# Tuning a minibinder against a nitrate reductase delta subunit

The starting design is an 88-residue minibinder that lays its strands across loops and helices of its target, the nitrate reductase delta subunit from Bacillaceae. All structures and binding effects here are computed, not measured.

Target: MKVETMMEERYGKLAIANIMTSIWLGDWGTYEEFMNNVPAGLREELAFHSSYERDEVQLWYDNHFFIPGDHFVSPYFSSYVTNNEDEEARRHDLLCLIGLYEKTAFYFPLEQDRLPDHFGSMIAFLSSILQGEIEAEQKGDSDHLKQLEDIEAEMLNKYIKPVLKPMLEYADAKIKHQFFREFLRFYAEVMNEEWMEAA

Starting design: MIEYYYKYYDEEDGETIWRRVKEEDADEFLELAREDPRNSLYLVEPRRPPSLDNILLVLYDLVTGRWYAIIRINGRVEVREITEEEAR

Predicted structure:
Amino acid sequence: MKVETMMEERYGKLAIANIMTSIWLGDWGTYEEFMNNVPAGLREELAFHSSYERDEVQLWYDNHFFIPGDHFVSPYFSSYVTNNEDEEARRHDLLCLIGLYEKTAFYFPLEQDRLPDHFGSMIAFLSSILQGEIEAEQKGDSDHLKQLEDIEAEMLNKYIKPVLKPMLEYADAKIKHQFFREFLRFYAEVMNEEWMEAA
Amino acid sequence: MIEYYYKYYDEEDGETIWRRVKEEDADEFLELAREDPRNSLYLVEPRRPPSLDNILLVLYDLVTGRWYAIIRINGRVEVREITEEEAR
């Protein structure tokens, strides 16, 4: 019972991470494929989908996360960490993040021509780690599973959670389209409250 | 991939919006862009990650012939006018 519940939680987290990655990267074809196959229980958690229409979402994705115009909200970790007076600490954090990717052979950002601290790269990394956890548990490799769970926790606590509040505060006046307003609420709730319970 | 973006001023909201347009429609949007100096048509190219200058996008304004870079400096995303040589 408890082992099956833990695996159910990992599969749920993986599905959510994959959906969020598709949104952060603006990959609406992949997003639509996921939503066509969403289990009933997960649908209630995805309230942002009620505002989804591809042409409008594409338009506002470009204005919110791609072109730095009047409605732009930076999708980069480095935009929300410490102020300019500690540039060495910021550079160190980015190098440590790249180190985590290299340590786990995660090359998605290079393959996709993306910066390593783009939120889409970071959540794609969580997807990769969760897949590894599922495989390690199926093989009974408890030492590897523990290592991956520690990496998942480090990613969440060091890179994802610390920038949520500053990002949301900046976004409050910038986000126009309801899909993204609902998505950012969902993202913050999942990462702050629900992800910790499973990790 | 290089894409066309029509930048226009939204009179109702008083804000600028960027709309991706198809290459086949680019001549029409270029004519529209020239009718209002608040509007323009851009070629937008995502840059490959990462360089020391952290250029994210290169923009070419088809109305004015000016080049811009979207760059990340000290954690901030900024717009800078650049020369054609710098854009290469």

The binder's second strand makes backbone hydrogen bonds to target N63 and D70. Binder Y5, W18, L57 and I70 gather around a hydrophobic stretch of the target, F66, I67 and P68, while binder arginines pair with nearby target aspartates.

## 1. Y5L+R20Y

What's Y5L+R20Y likely to do to binding?

Result: Likely nothing.

On the first strand, leucine keeps tyrosine's contact with target I67 but loses D62 and F66. Binder Y20 rests against target D62 in place of a salt bridge, perhaps compensating. The starting design remains the current lead.

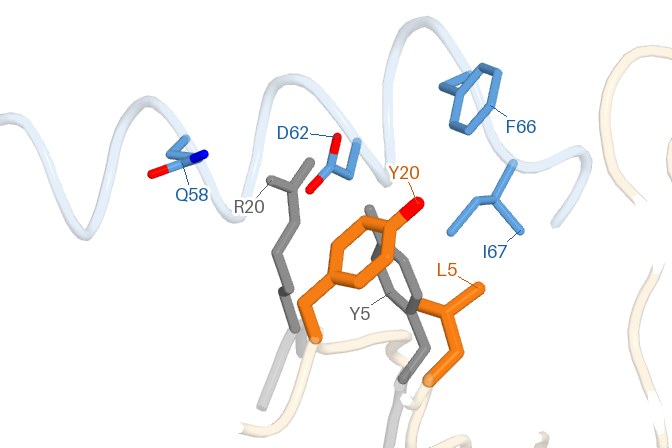
Y5L+R20Y near target D62, F66 and I67, with old side chains gray, new ones orange and target residues blue. The close-ups each come from a single predicted structure, whose polar contacts are dashed; the text counts only contacts that most of the models share.

## 2. W18V+L43R

What happens when the binder carries W18V+L43R?

Result: Predicted binding improves.

Like tryptophan, valine touches target I67 and bonds through its backbone to N63. Binder position 43 has no lasting contact before or after, so the gain has no obvious structural explanation. Both mutations are kept.

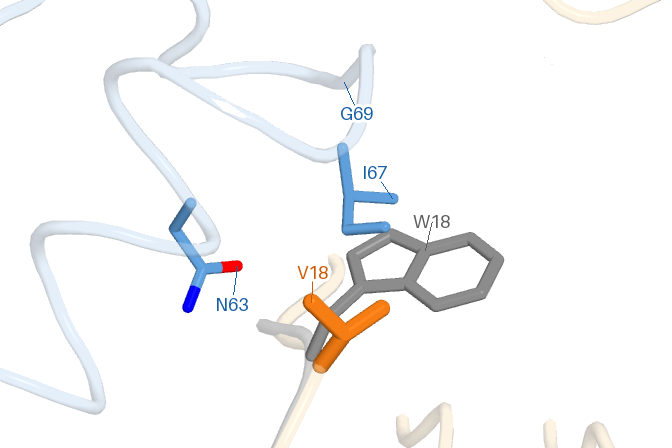
W18V beside target N63, I67 and G69.

## 3. V18W+I70K

Does V18W+I70K improve binding, or is it a liability?

Result: It is predicted to improve binding.

On the fifth strand, lysine keeps isoleucine's contact with target P68, trades I67 for F72, hydrogen-bonds to F66's backbone and pairs with D113. Its long, charge-tipped chain plausibly suits this mixed surface, though the restored tryptophan may contribute. Both carry forward.

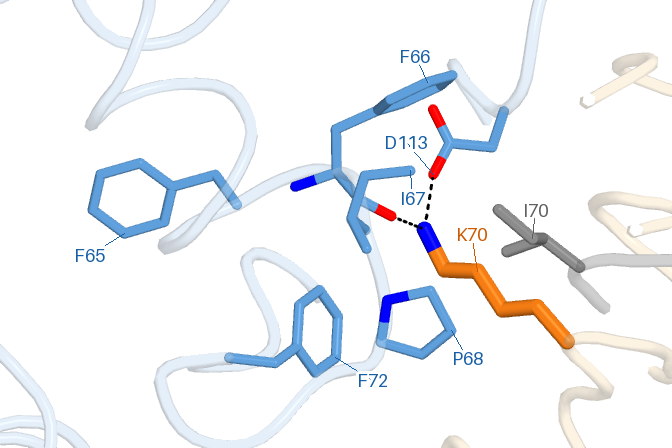
I70K among target F66, P68, F72 and D113.

## 4. T16L+W18M+L52Y

What is the binding consequence of T16L+W18M+L52Y?

Result: Reduced predicted binding.

Binder position 16 loses its backbone hydrogen bond to target H71, and loop position 52 lets go of target L94. Methionine preserves tryptophan's contacts, but no mutation can be singled out.

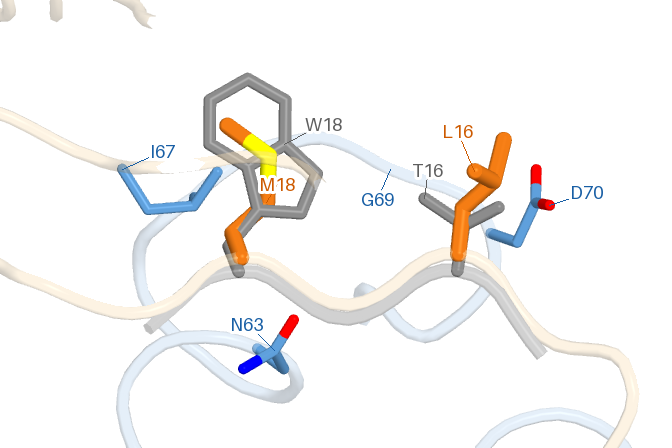
W18M and T16L near target N63, I67 and D70.

## 5. L57Q+V77L

Is the effect of L57Q+V77L on affinity positive, negative or null?

Result: Strongly negative, as modelled.

Glutamine on the fourth strand still meets target F66 and adds a hydrogen bond to D113. Leucine on the sixth touches target F72 and Y76, as valine does. Binder L56 and K70 lose some packing, which hardly explains so large a drop.

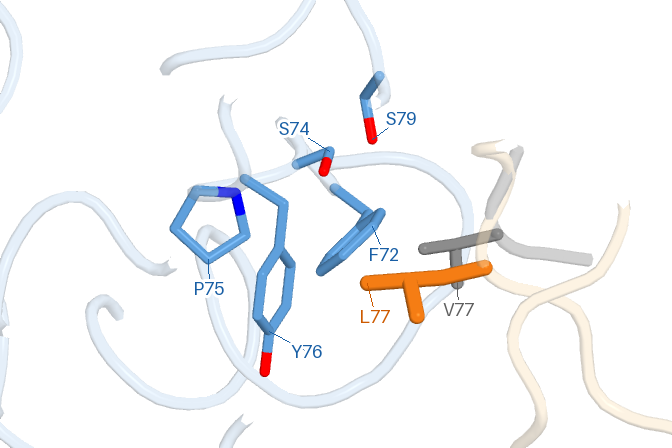
V77L beside target F72 and Y76.

## 6. E3Y+L57Q+V77L

What's E3Y+L57Q+V77L likely to do to binding?

Result: Enhance it, the prediction says.

Tyrosine on the first strand reaches target F66, where glutamate makes no stable contact, and binder Q57 now hydrogen-bonds to both target D113 and F66's backbone. Only E3Y separates this mutant from the previous one, so it earns the credit in this setting, perhaps through aromatic packing. All three mutations join the current lead.

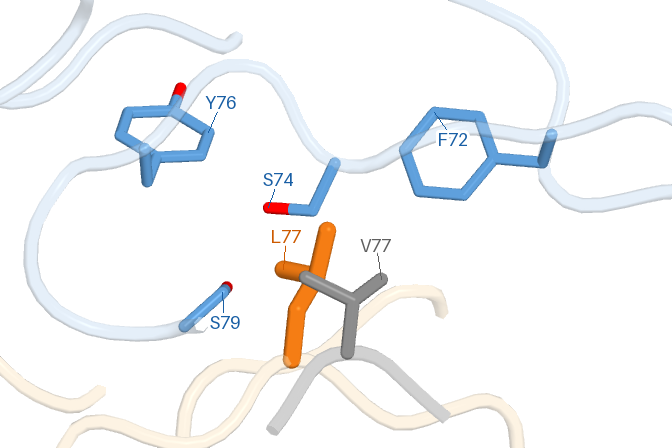
V77L with target F72, S74, Y76 and S79.

## 7. K70I+V79I

What happens when the binder carries K70I+V79I?

Result: Predicted binding deteriorates.

Binder I70 rests on target F66 and P68 but cannot supply lysine's hydrogen bond or salt bridge. Position 79 touches target P68 either way. This fits mutant 3 in suggesting that lysine's charged tip matters.

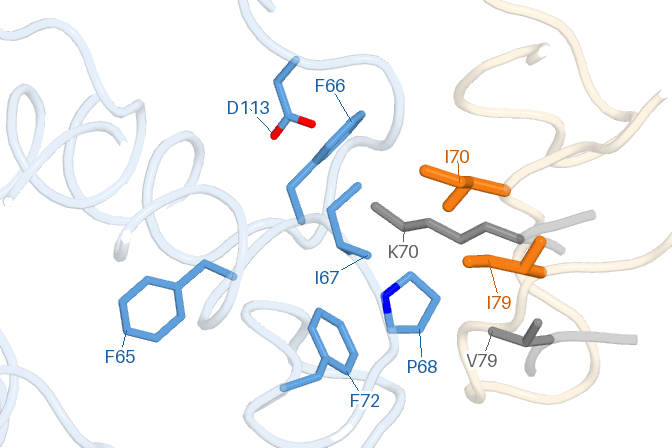
K70I+V79I around target F66, P68 and D113.

## 8. D53G+L77H+V79F

Does D53G+L77H+V79F help binding, or is it a liability?

Result: It's a major predicted liability.

Binder H77 keeps leucine's partners and adds a hydrogen bond to target S74, while binder F79 stays on target P68. Loop position 53 has little contact to lose. Elsewhere, contacts with target F66, I67 and H71 disappear, so added bulk or flexibility may shift the binder.

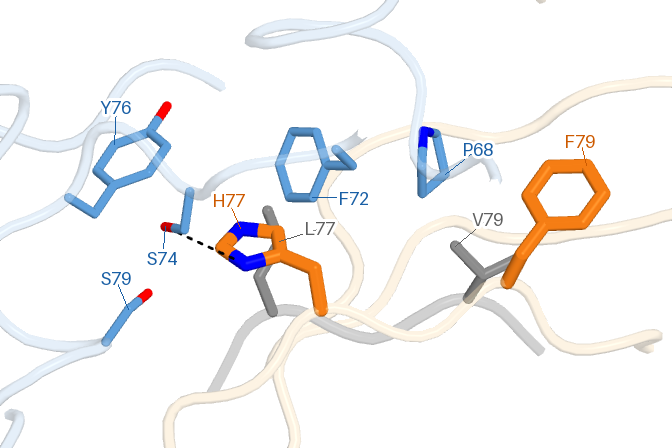
L77H and V79F near target P68, F72, S74 and Y76.

## 9. T16H+R48M

What does T16H+R48M mean for binding?

Result: Essentially unaltered predicted binding.

Histidine adds hydrogen bonding to target D70. In the binder's loop, methionine gives up arginine's bond to the target L110 backbone and lies against L110 and E111. The changes may cancel, and neither is kept.

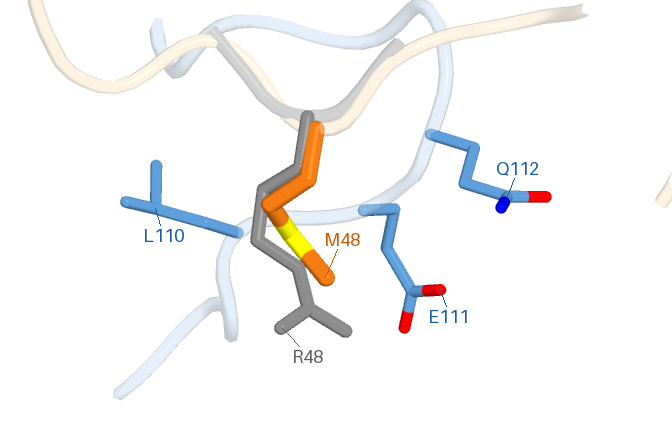
R48M beside target L110, E111 and Q112.

## 10. T16Y+P46I

Is the effect of T16Y+P46I on affinity positive, negative or null?

Result: Negative, as computed.

Tyrosine adds contact with target D70, and isoleucine on the third strand adds D113. However, neighbouring binder R47 loses its backbone bond to target D113, which the rigid proline may help to position.

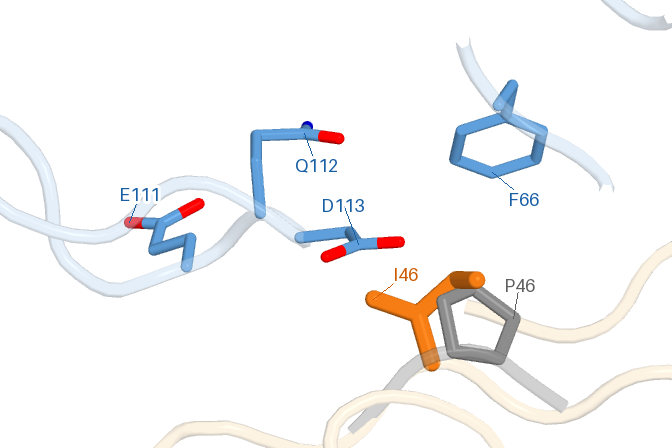
P46I near target F66, Q112 and D113.

## 11. E15L+R76D

What's E15L+R76D likely to do to binding?

Result: Likely nothing.

Leucine exchanges glutamate's polar bonds to target H71 and K176 for extra packing on W60. Aspartate removes a positive charge near target R90 but nearly loses touch with N84. Both look like even trades, and the current lead stands.

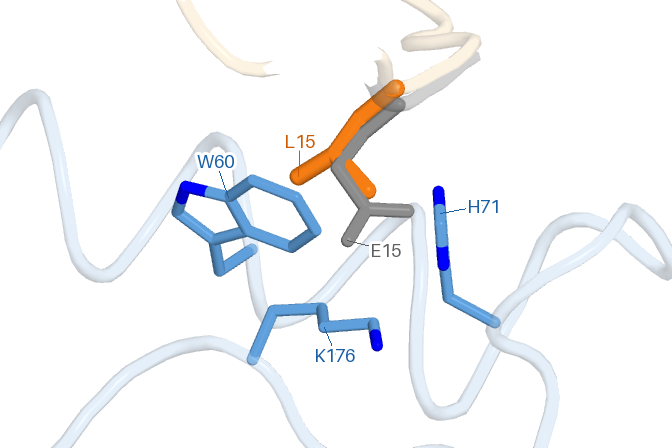
E15L among target W60, H71 and K176.

## 12. Y5R+K70Y

What happens when the binder carries Y5R+K70Y?

Result: Predicted binding deteriorates sharply.

Arginine keeps contact with target F66 and I67 and forms a salt bridge with D62. Binder Y70 still covers target P68 and F72 but, like isoleucine, lacks lysine's polar links to F66 and D113, a plausible part of the cost.

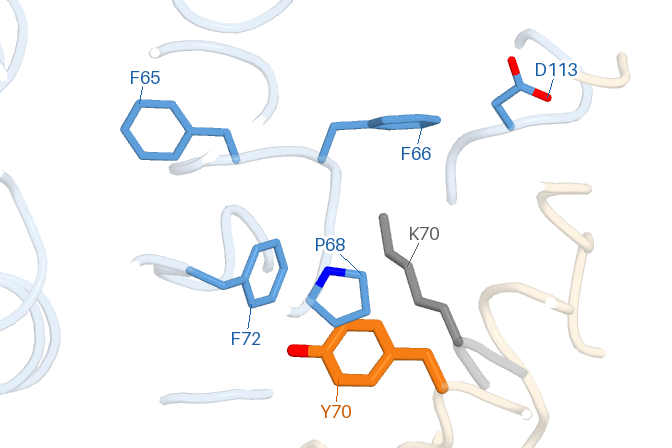
K70Y beside target F66, P68, F72 and D113.

## 13. M1S+Y5M

Does M1S+Y5M improve binding, or is it a liability?

Result: It's a serious liability in the prediction.

Binder M5 loses tyrosine's hydrogen bond to target D62 and its contact with F66, while position 1 only stops grazing target Q112. Mutant 1 tolerates similar losses, so tyrosine's value may depend on the surrounding sequence.

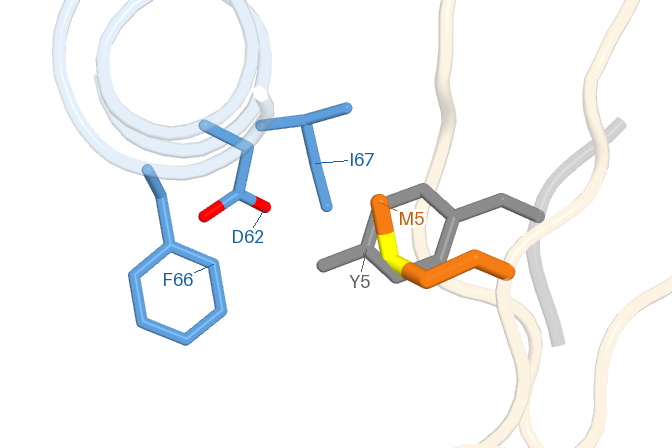
Y5M near target D62, F66 and I67.

## 14. P49L+L56I+Q57Y

What is the binding consequence of P49L+L56I+Q57Y?

Result: Greatly reduced predicted binding.

Binder loop position 49 leaves target L115, and position 56 loses target Y76 and D113. Tyrosine retains the bond to target F66's backbone but not to D113. Together they seem to loosen the hold on the target's D113 loop.

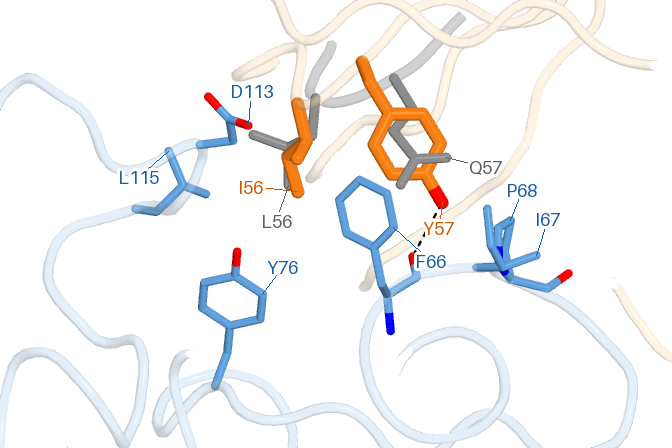
Q57Y and L56I among target F66, Y76, D113 and L115.

## 15. Q57K+L59Y+V79F

Is the effect of Q57K+L59Y+V79F on affinity positive, negative or null?

Result: Predicted to be strongly negative.

Lysine touches target D113 without making glutamine's hydrogen bonds. Binder position 59 moves from target P68 to I67, while position 79 stays on P68. Lost bonds and crowding by the new rings could both contribute.

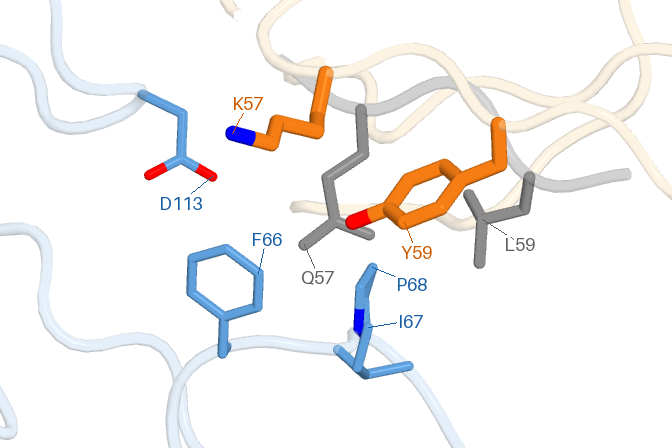
Q57K and L59Y near target F66, I67, P68 and D113.

## 16. W18S+R20A

What's W18S+R20A likely to do to binding?

Result: Likely diminish it greatly.

Serine keeps the backbone bond to target N63 but no longer reaches I67, and alanine forfeits the salt bridge with target D62. Both side chains may be too short to cover this surface.

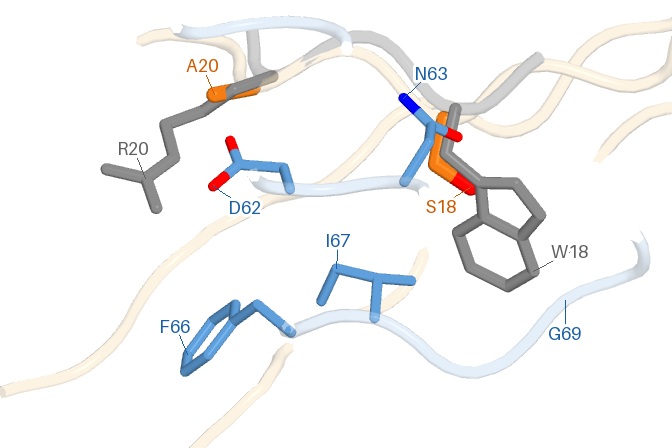
W18S+R20A beside target D62, N63 and I67.

## What this target wants

The best design is mutant 6, carrying E3Y+L43R+L57Q+I70K+V77L. It is predicted to bind far better than the start, with a confidently modelled interface.

Final design: MIYYYYKYYDEEDGETIWRRVKEEDADEFLELAREDPRNSLYRVEPRRPPSLDNILQVLYDLVTGRWYAKIRINGRLEVREITEEEAR

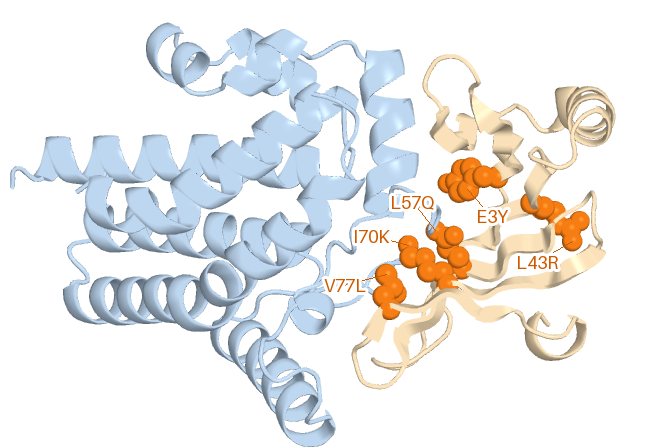
The final complex, with the target pale blue, the binder pale orange and side chains that differ from the start as orange spheres.

The predictions favor covering target F66, I67 and P68 with aromatic and hydrophobic side chains. Binder Y3 has the clearest support, alongside Y5 and a tryptophan or valine at 18. They also favor polar groups that link target F66's backbone to D113: lysine at binder position 70 and, when Y3 accompanies it, glutamine at 57. Binder L56 and L77 extend the packing to target Y76, while positions 15, 48 and 76 appear tolerant.

Most warnings come from combined mutations, so they are tentative. The predictions disfavor replacing binder K70 with a hydrophobic residue, shrinking positions 18 and 20 together, putting bulky rings at 59 or 79, and disturbing the prolines at 46 and 49.